# Design review: a minibinder against ribosome modulation factor

The target was ribosome modulation factor from Spartinivicinus.

Target sequence: MTKKEAPDQSDTSEMGECSLDDLTNAYQQGYQAGIRTIFNLPPYQHKRLAAAWLAGFDDGLHQYELSISAA

Starting binder sequence: SMTYEEIRNEMLEDVKEVIKENGSSISEEEVEKLVSELLDLLVKYQETGGKDEKINQKLIFSVGALAYVFTVPKSEIEKIVEKVLELLAQ

The predicted pose of the binder on its target:
């Protein structure tokens, strides 16, 4: 009877190697989609870039919501 | 007045403290690299007197991206940036 030590491996090959420029561009693209209320999926396979896009989207959507509540 | 390396070290310590208070698991090596890149951008911002729209926009979005990566409130990164700009202006 074998015990499996199931590896809890995260996929780290797509994390930890993004430059500030790459992260900033992904965040900016998400922000622009959010402020325009364009509900797309992140256009990135790299997990950190996809997450930066989503963070930007959330911030852009929040800014849009603030702009319509000012009326 | 402070040297570039003295400002970088102080900025890095401030960032590490905020990360520690917020529980991020990002590696110190990655933090150091991103902080150095942000400082280089801040130096360019200071050199252009805040008048290069392309640099200004990049700085705004870099702060937002780093708040996510460091898992800290954006306002904490903004405070550190403001302090560093004051140090660079000396």
């Amino acid at each position: 009877m074998t015990k499996k030590e199931a590896p809890d491996q995260s996929d780290t090959s797509e994390m930890g190697e993004c430059s500030l420029d790459d992260l900033t561009n992904a965040y900016q693209q998400g922000y622009q989609a959010g402020i325009r209320t364009i509900f797309n999926l992140p256009p990135y396979q790299h997990k950190r870039l996809a997450a930066a896009w989503l963070a930007g989207f959330d911030d852009g959507l929040h800014q849009y919501e603030l702009s319509i509540s000012a009326a | 007045s402070m040297t570039y390396e003295e400002i970088r070290n102080e900025m890095l310590e401030d960032v590490k403290e905020v990360i520690k208070e917020n529980g991020s698991s990002i590696s110190e090596e990655e933090v150091e690299k991103l902080v150095s890149e942000l400082l280089d951008l801040l130096v360019k911002y200071q050199e252009t007197g805040g008048k290069d729209e392309k640099i200004n926009q990049k700085l705004i979005f870099s702060v937002g991206a780093l708040a996510y990566v460091f898992t800290v409130p954006k306002s904490e990164i903004e405070k550190i940036v403001e302090k560093v700009l004051e140090l660079l202006a000396q």

All structures and binding outcomes here were computed predictions, and none was measured experimentally.

## 1. E30R and L38P

The first design combined E30R and L38P in the binder's helix 2 and scored far below the starting sequence. E30 had formed a salt bridge with target R48, and L38 had rested against target L20, but the variant could not be placed reliably. Arginine may have repelled R48 and proline may have disrupted the helix, though their effects were not separated.

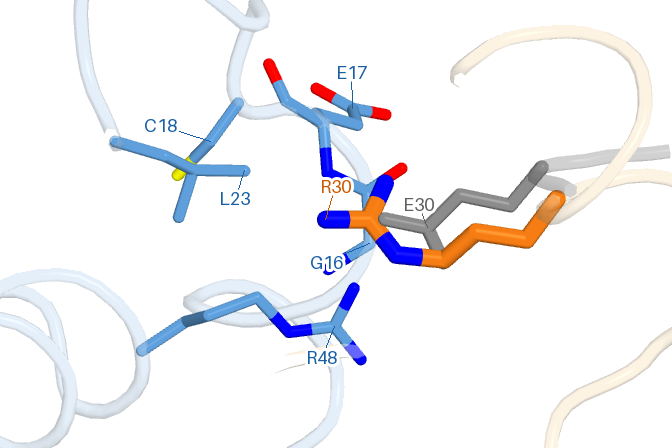
E30R laid onto the earlier pose near target E17, L23 and R48, with the old side chain gray, the new one orange and target residues blue. In every panel, a dashed line is a polar contact in that particular model; a bond that most other predictions lack is treated as absent in the text.

## 2. S62F

With S62F in helix 3, the binder was predicted to bind far worse. The serine had touched target L20 and hydrogen-bonded to target T24, whereas the variant had no convincing binding arrangement. Phenylalanine lacks the hydroxyl for that bond and was probably too bulky for the space.

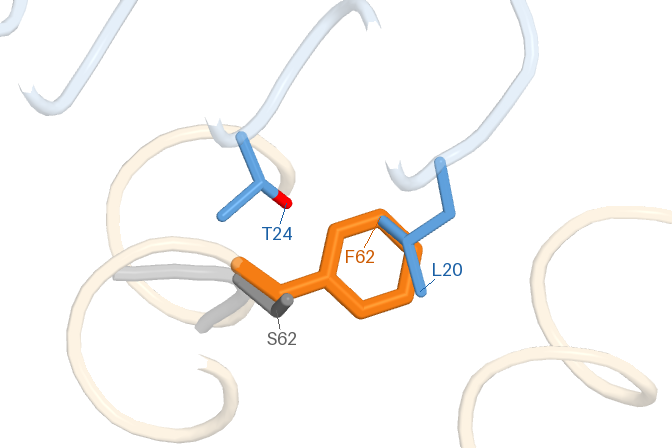
S62F overlaid on the earlier pose beside target L20 and T24.

## 3. F61L

F61L, also in helix 3, weakened the modelled interaction. Phenylalanine had lain against target Y27, Q28 and Y31. Leucine kept Y27 and Q28 and picked up target T24 but no longer reached Y31, suggesting that the ring was better suited to spanning the tyrosines.

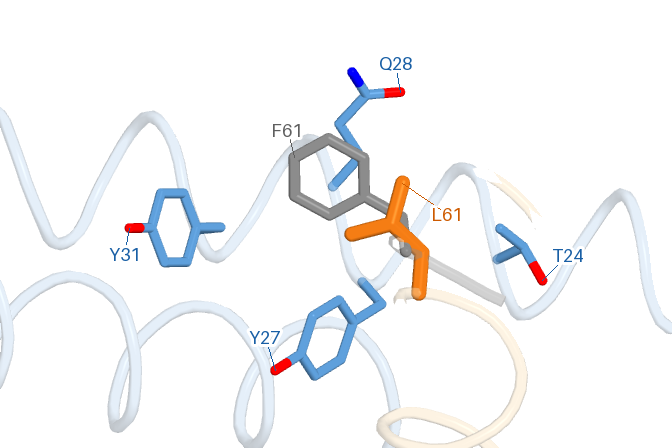
F61L among target T24, Y27, Q28 and Y31.

## 4. F61V

The predicted effect of F61V was also negative. Valine met target T24 and Y27 but missed Q28 and Y31. Elsewhere, binder E37 gained contact with target S19, and binder Y68 gained packing against target L54 and a hydrogen bond to D58. However, binder S62 lost its hydrogen bond to target T24, while binder L34 and A65 lost target L20 and L23, respectively. The short, branched side chain seemed to let the interface shift unfavorably.

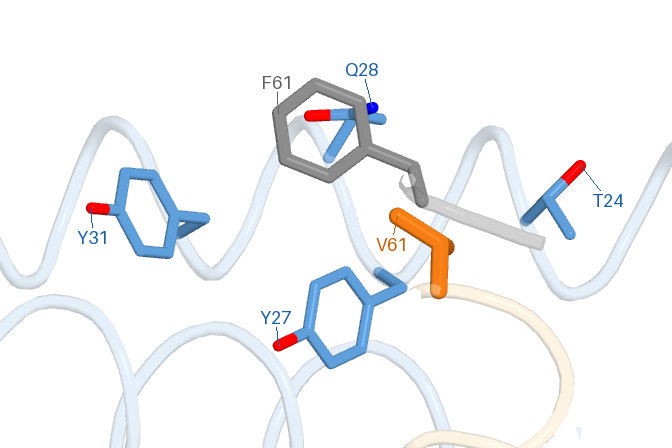
F61V with target T24, Y27, Q28 and Y31.

## 5. Y68L

The design carrying Y68L in helix 3 scored above the starting sequence and became the current lead. Tyrosine had contacted target A51 and A55, and leucine kept both while adding A52. It may have settled more comfortably on this alanine-rich helical surface, although the added contact was not necessarily the cause.

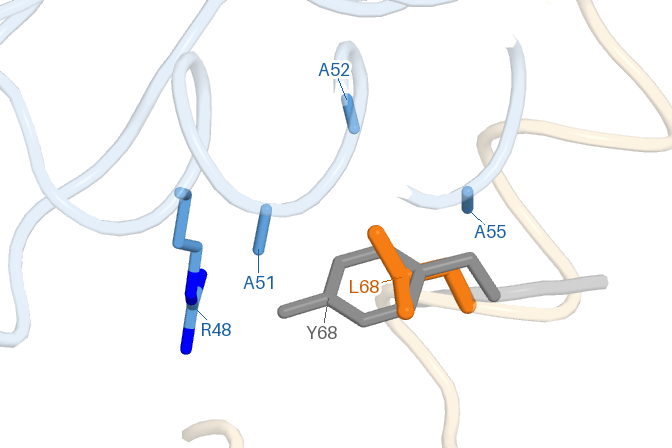
Y68L beside target R48, A51, A52 and A55.

## 6. A65Q

A65Q in helix 3 was predicted to destabilize the complex severely. Alanine had nestled against target L23 and Y27, and with glutamine no dependable pose emerged. A close, hydrophobic site probably had no room for a longer, polar side chain.

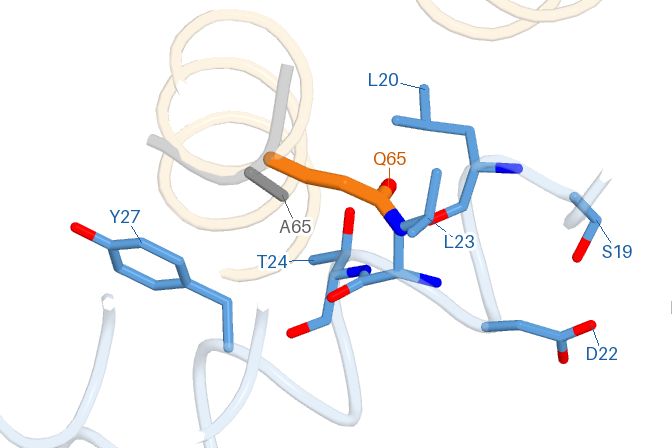
A65Q superimposed on the earlier pose near target L20, L23, T24 and Y27.

## 7. S25A and E37D

Pairing S25A in a loop with E37D in helix 2 left predicted binding essentially unchanged, and neither mutation was kept. Binder position 25 made no persistent target contact with either residue. Aspartate at 37 lost the glutamate's contact with target S19 but still packed against target L20 and hydrogen-bonded to its backbone, which may explain why shortening was tolerated.

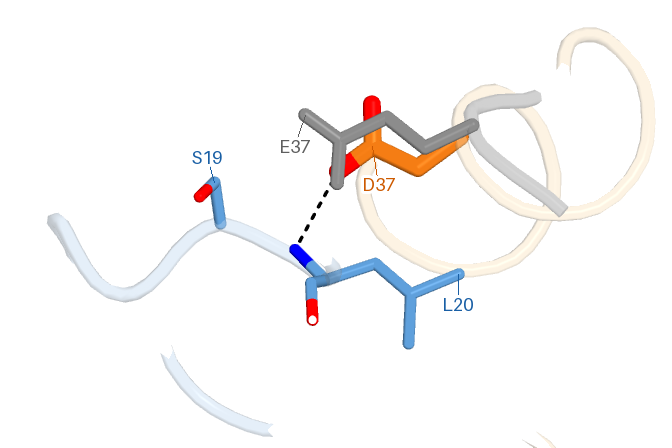
E37D next to target S19 and L20.

## 8. E30R and L34I

Together, E30R and L34I in helix 2 scored far below the current lead. Binder E30 had contacted target E17 and paired with R48, while binder L34 had packed against target L20 and L23. The variant's placement was uncertain. Repulsion from R48 would fit both this result and design 1, but E30R was never tested alone, and isoleucine's branching near the backbone could also have disturbed packing.

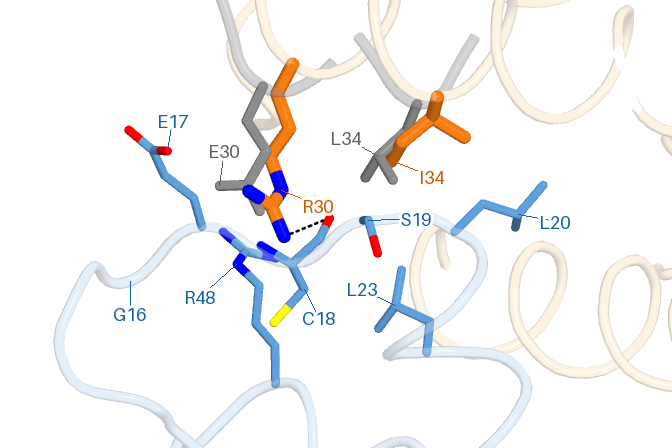
E30R and L34I near target E17, L20, L23 and R48.

## 9. A65R

The modelled interaction became far weaker with A65R. Alanine's fit against target L23 and Y27 gave way to a complex with no reliable geometry. As with glutamine, crowding was a likely cause, here perhaps compounded by burying a charge.

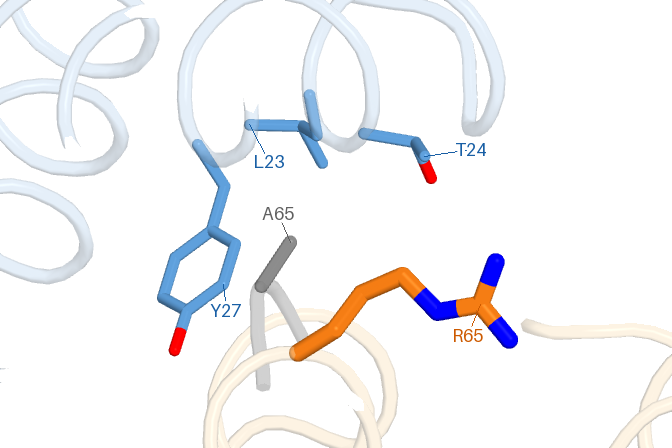
A65R beside target L23, T24 and Y27.

## 10. V69A

V69A in helix 3 had a strongly negative predicted effect. Valine had packed against target L23 and R48, whereas alanine only grazed L23. Trimming the side chain probably left a gap in the hydrophobic packing.

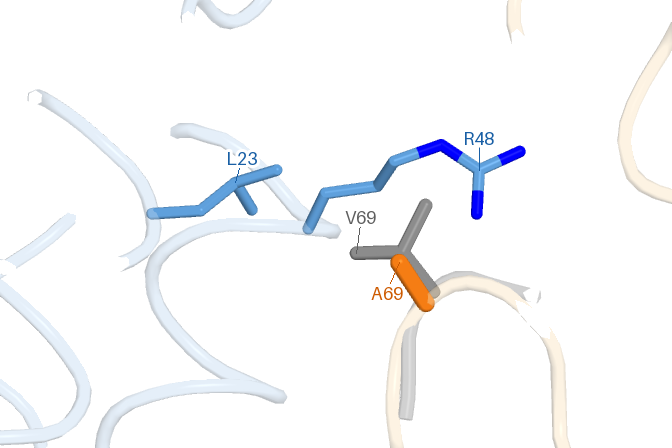
V69A with target L23 and R48.

## 11. I60F

With I60F in helix 3, the design was predicted to bind better, and the mutation joined Y68L in the current lead. Isoleucine had made no lasting target contact, but phenylalanine reached target Y31. This aromatic pairing plausibly extended the interface enough to outweigh the loss of packing between binder L38 and target L20.

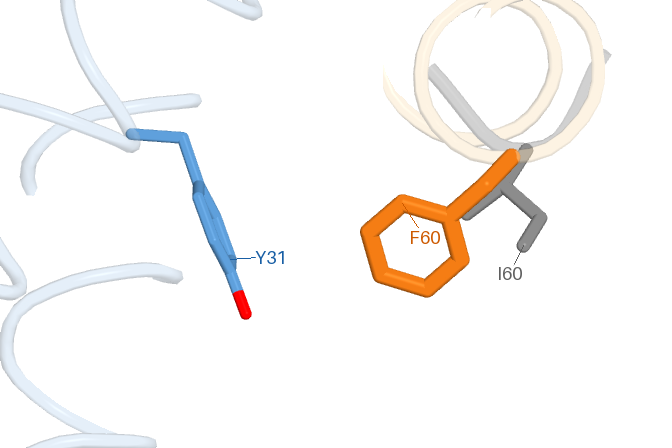
I60F next to target Y31.

## 12. G64M

G64M in helix 3 scored far below the current lead. Glycine had only brushed target Y27. Methionine packed against it, and binder E37 gained target S19, but binder F60 lost target Y31. The added bulk may have forced the helices out of their preferred alignment.

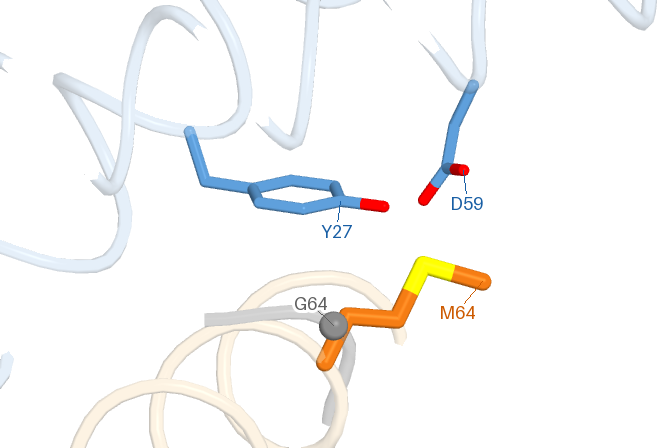
G64M near target Y27 and D59.

## 13. L68F

The predicted effect of L68F was neutral, so leucine stayed. Both side chains contacted target A51, A52 and A55, suggesting that this surface could accommodate a ring as readily as a branched chain.

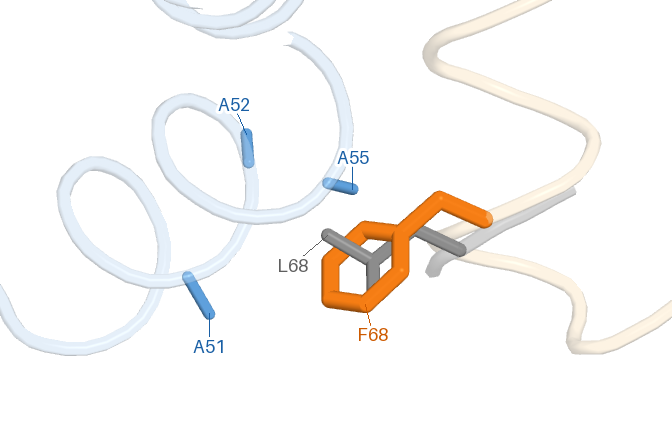
L68F beside target A51, A52 and A55.

## 14. L38R and F61S

Combining L38R in helix 2 with F61S in helix 3 was predicted to destabilize the complex greatly. L38 had been only lightly in contact with target L20, while F61 had covered target Y27, Q28 and Y31. No trustworthy pose was found for the variant. Loss of the ring probably contributed, given designs 3 and 4, but a charge near L20 could also have hurt.

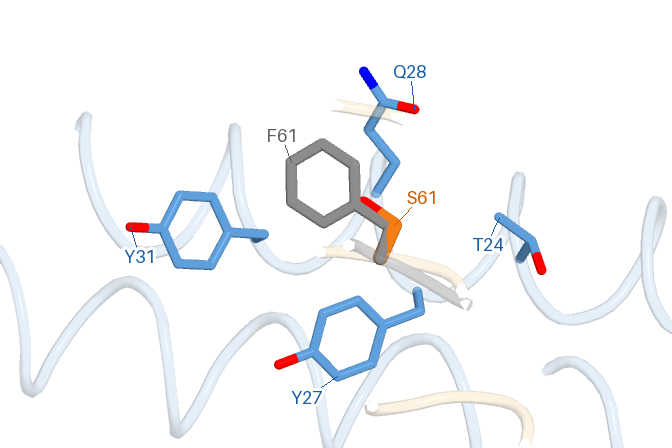
F61S among target T24, Y27, Q28 and Y31.

## 15. K33M and F60I

A design with K33M in helix 2 and the reversion F60I in helix 3 was predicted to bind worse. Lysine's salt bridge to target E17 gave way to glancing methionine contacts with E17, C18 and S19. Binder position 60 lost target Y31, although binder E37 gained target S19. Undoing the gain of design 11 could account for the decline, so the value of the salt bridge remained unclear.

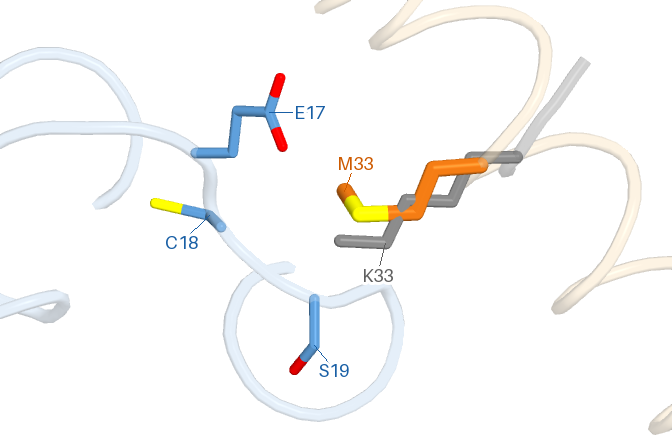
K33M near target E17, C18 and S19.

## 16. A65F

A65F made the modelled interaction much weaker. Alanine had fitted against target L23 and Y27, but phenylalanine left the binder without a well-defined position. Since this replacement was hydrophobic, size seemed a better explanation than polarity for the losses at this site.

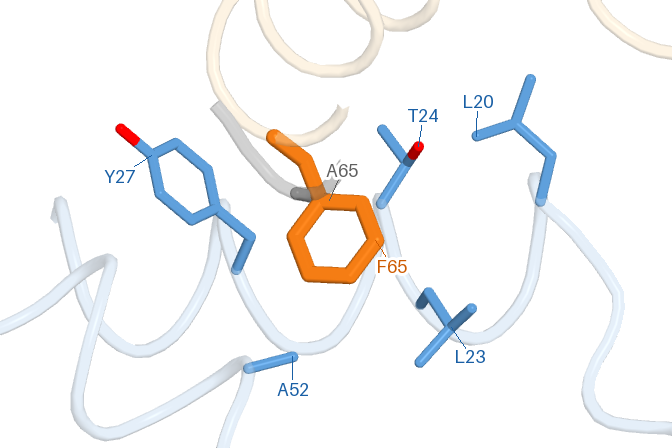
A65F with target L20, L23, T24, Y27 and A52.

## 17. F61W

The F61W design scored far below the current lead. Tryptophan retained target Y27, Q28 and Y31 and added T24, but binder F60 lost its contact with Y31. The larger ring may have displaced its neighbor, though the contacts did not fully explain so large a drop.

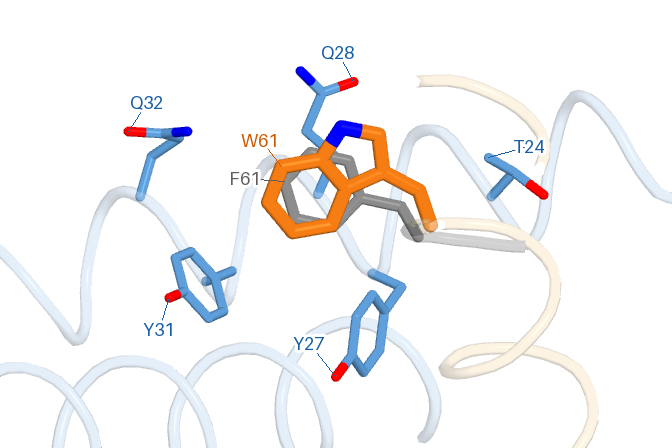
F61W among target T24, Y27, Q28, Y31 and Q32.

## 18. A65M

With A65M, the binder was predicted to bind far worse. Alanine's contacts with target L23 and Y27 again gave way to an uncertain pose. Even a flexible hydrophobic chain was not accommodated, supporting the inference that space was limiting.

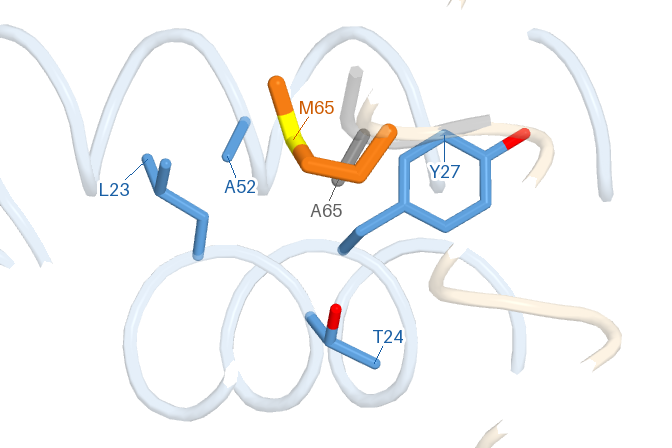
A65M beside target L23, T24, Y27 and A52.

## 19. G49N and L68Q

G49N in a loop and L68Q in helix 3 together strengthened the modelled interaction, and both entered the current lead. Binder position 49 had no consistent target contact before or after. Glutamine at 68 kept target A51 and A55 but lost A52, so that contact appeared dispensable. The contacts did not explain the gain, and neither mutation could be credited alone.

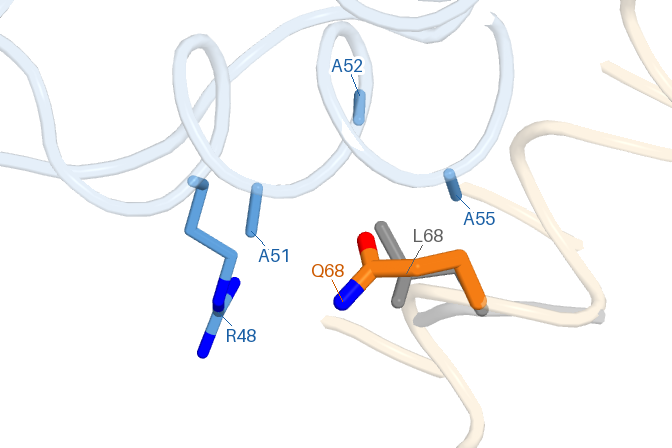
L68Q near target R48, A51, A52 and A55.

## The final design

Design 19 was the best overall, differing from the start by G49N, I60F and Y68Q. It was predicted to bind far better than the starting binder, and its interface was modelled with confidence.

Final binder sequence: SMTYEEIRNEMLEDVKEVIKENGSSISEEEVEKLVSELLDLLVKYQETNGKDEKINQKLFFSVGALAQVFTVPKSEIEKIVEKVLELLAQ

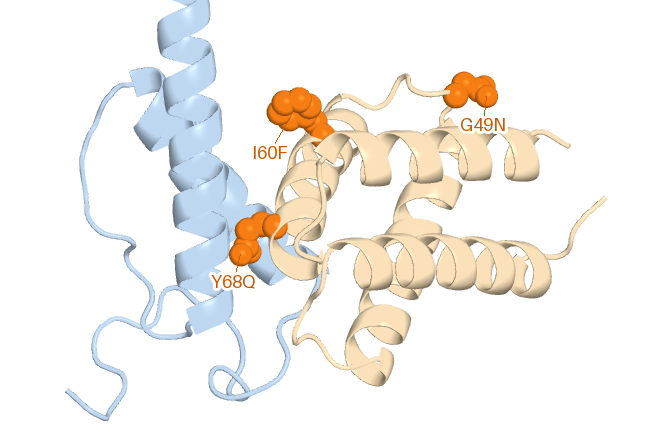
The whole final complex, with the target pale blue, the binder pale orange and the side chains that differ from the start as orange spheres.

## What this target wants from a binder

The predictions favored a closely fitted helix 3 against target L20, L23, T24, Y27, Q28 and Y31. On the binder, phenylalanine at 61 did better than leucine, valine or tryptophan, and another at 60 extended the packing on target Y31. Small residues were preferred at S62, G64 and A65, where every larger replacement was strongly unfavorable, while V69 appeared to need its bulk against target L23. Binder position 68, facing target A51 and A55, was more permissive: leucine scored above tyrosine, phenylalanine matched leucine, and glutamine did best when accompanied by G49N.

Around this core, the favored designs kept binder L34 and L66 against target L20, with an acidic residue at 37 bonding to its backbone. They also retained salt bridges from binder E30, K58 and K74 to target R48, D21 and D59, respectively, though none was tested in isolation. Paired mutations that put arginine at binder position 30, or proline or arginine at 38, fared very poorly. The clearest changes to avoid, according to the predictions, were enlarging binder positions 62, 64 or 65, replacing F61 and shrinking V69.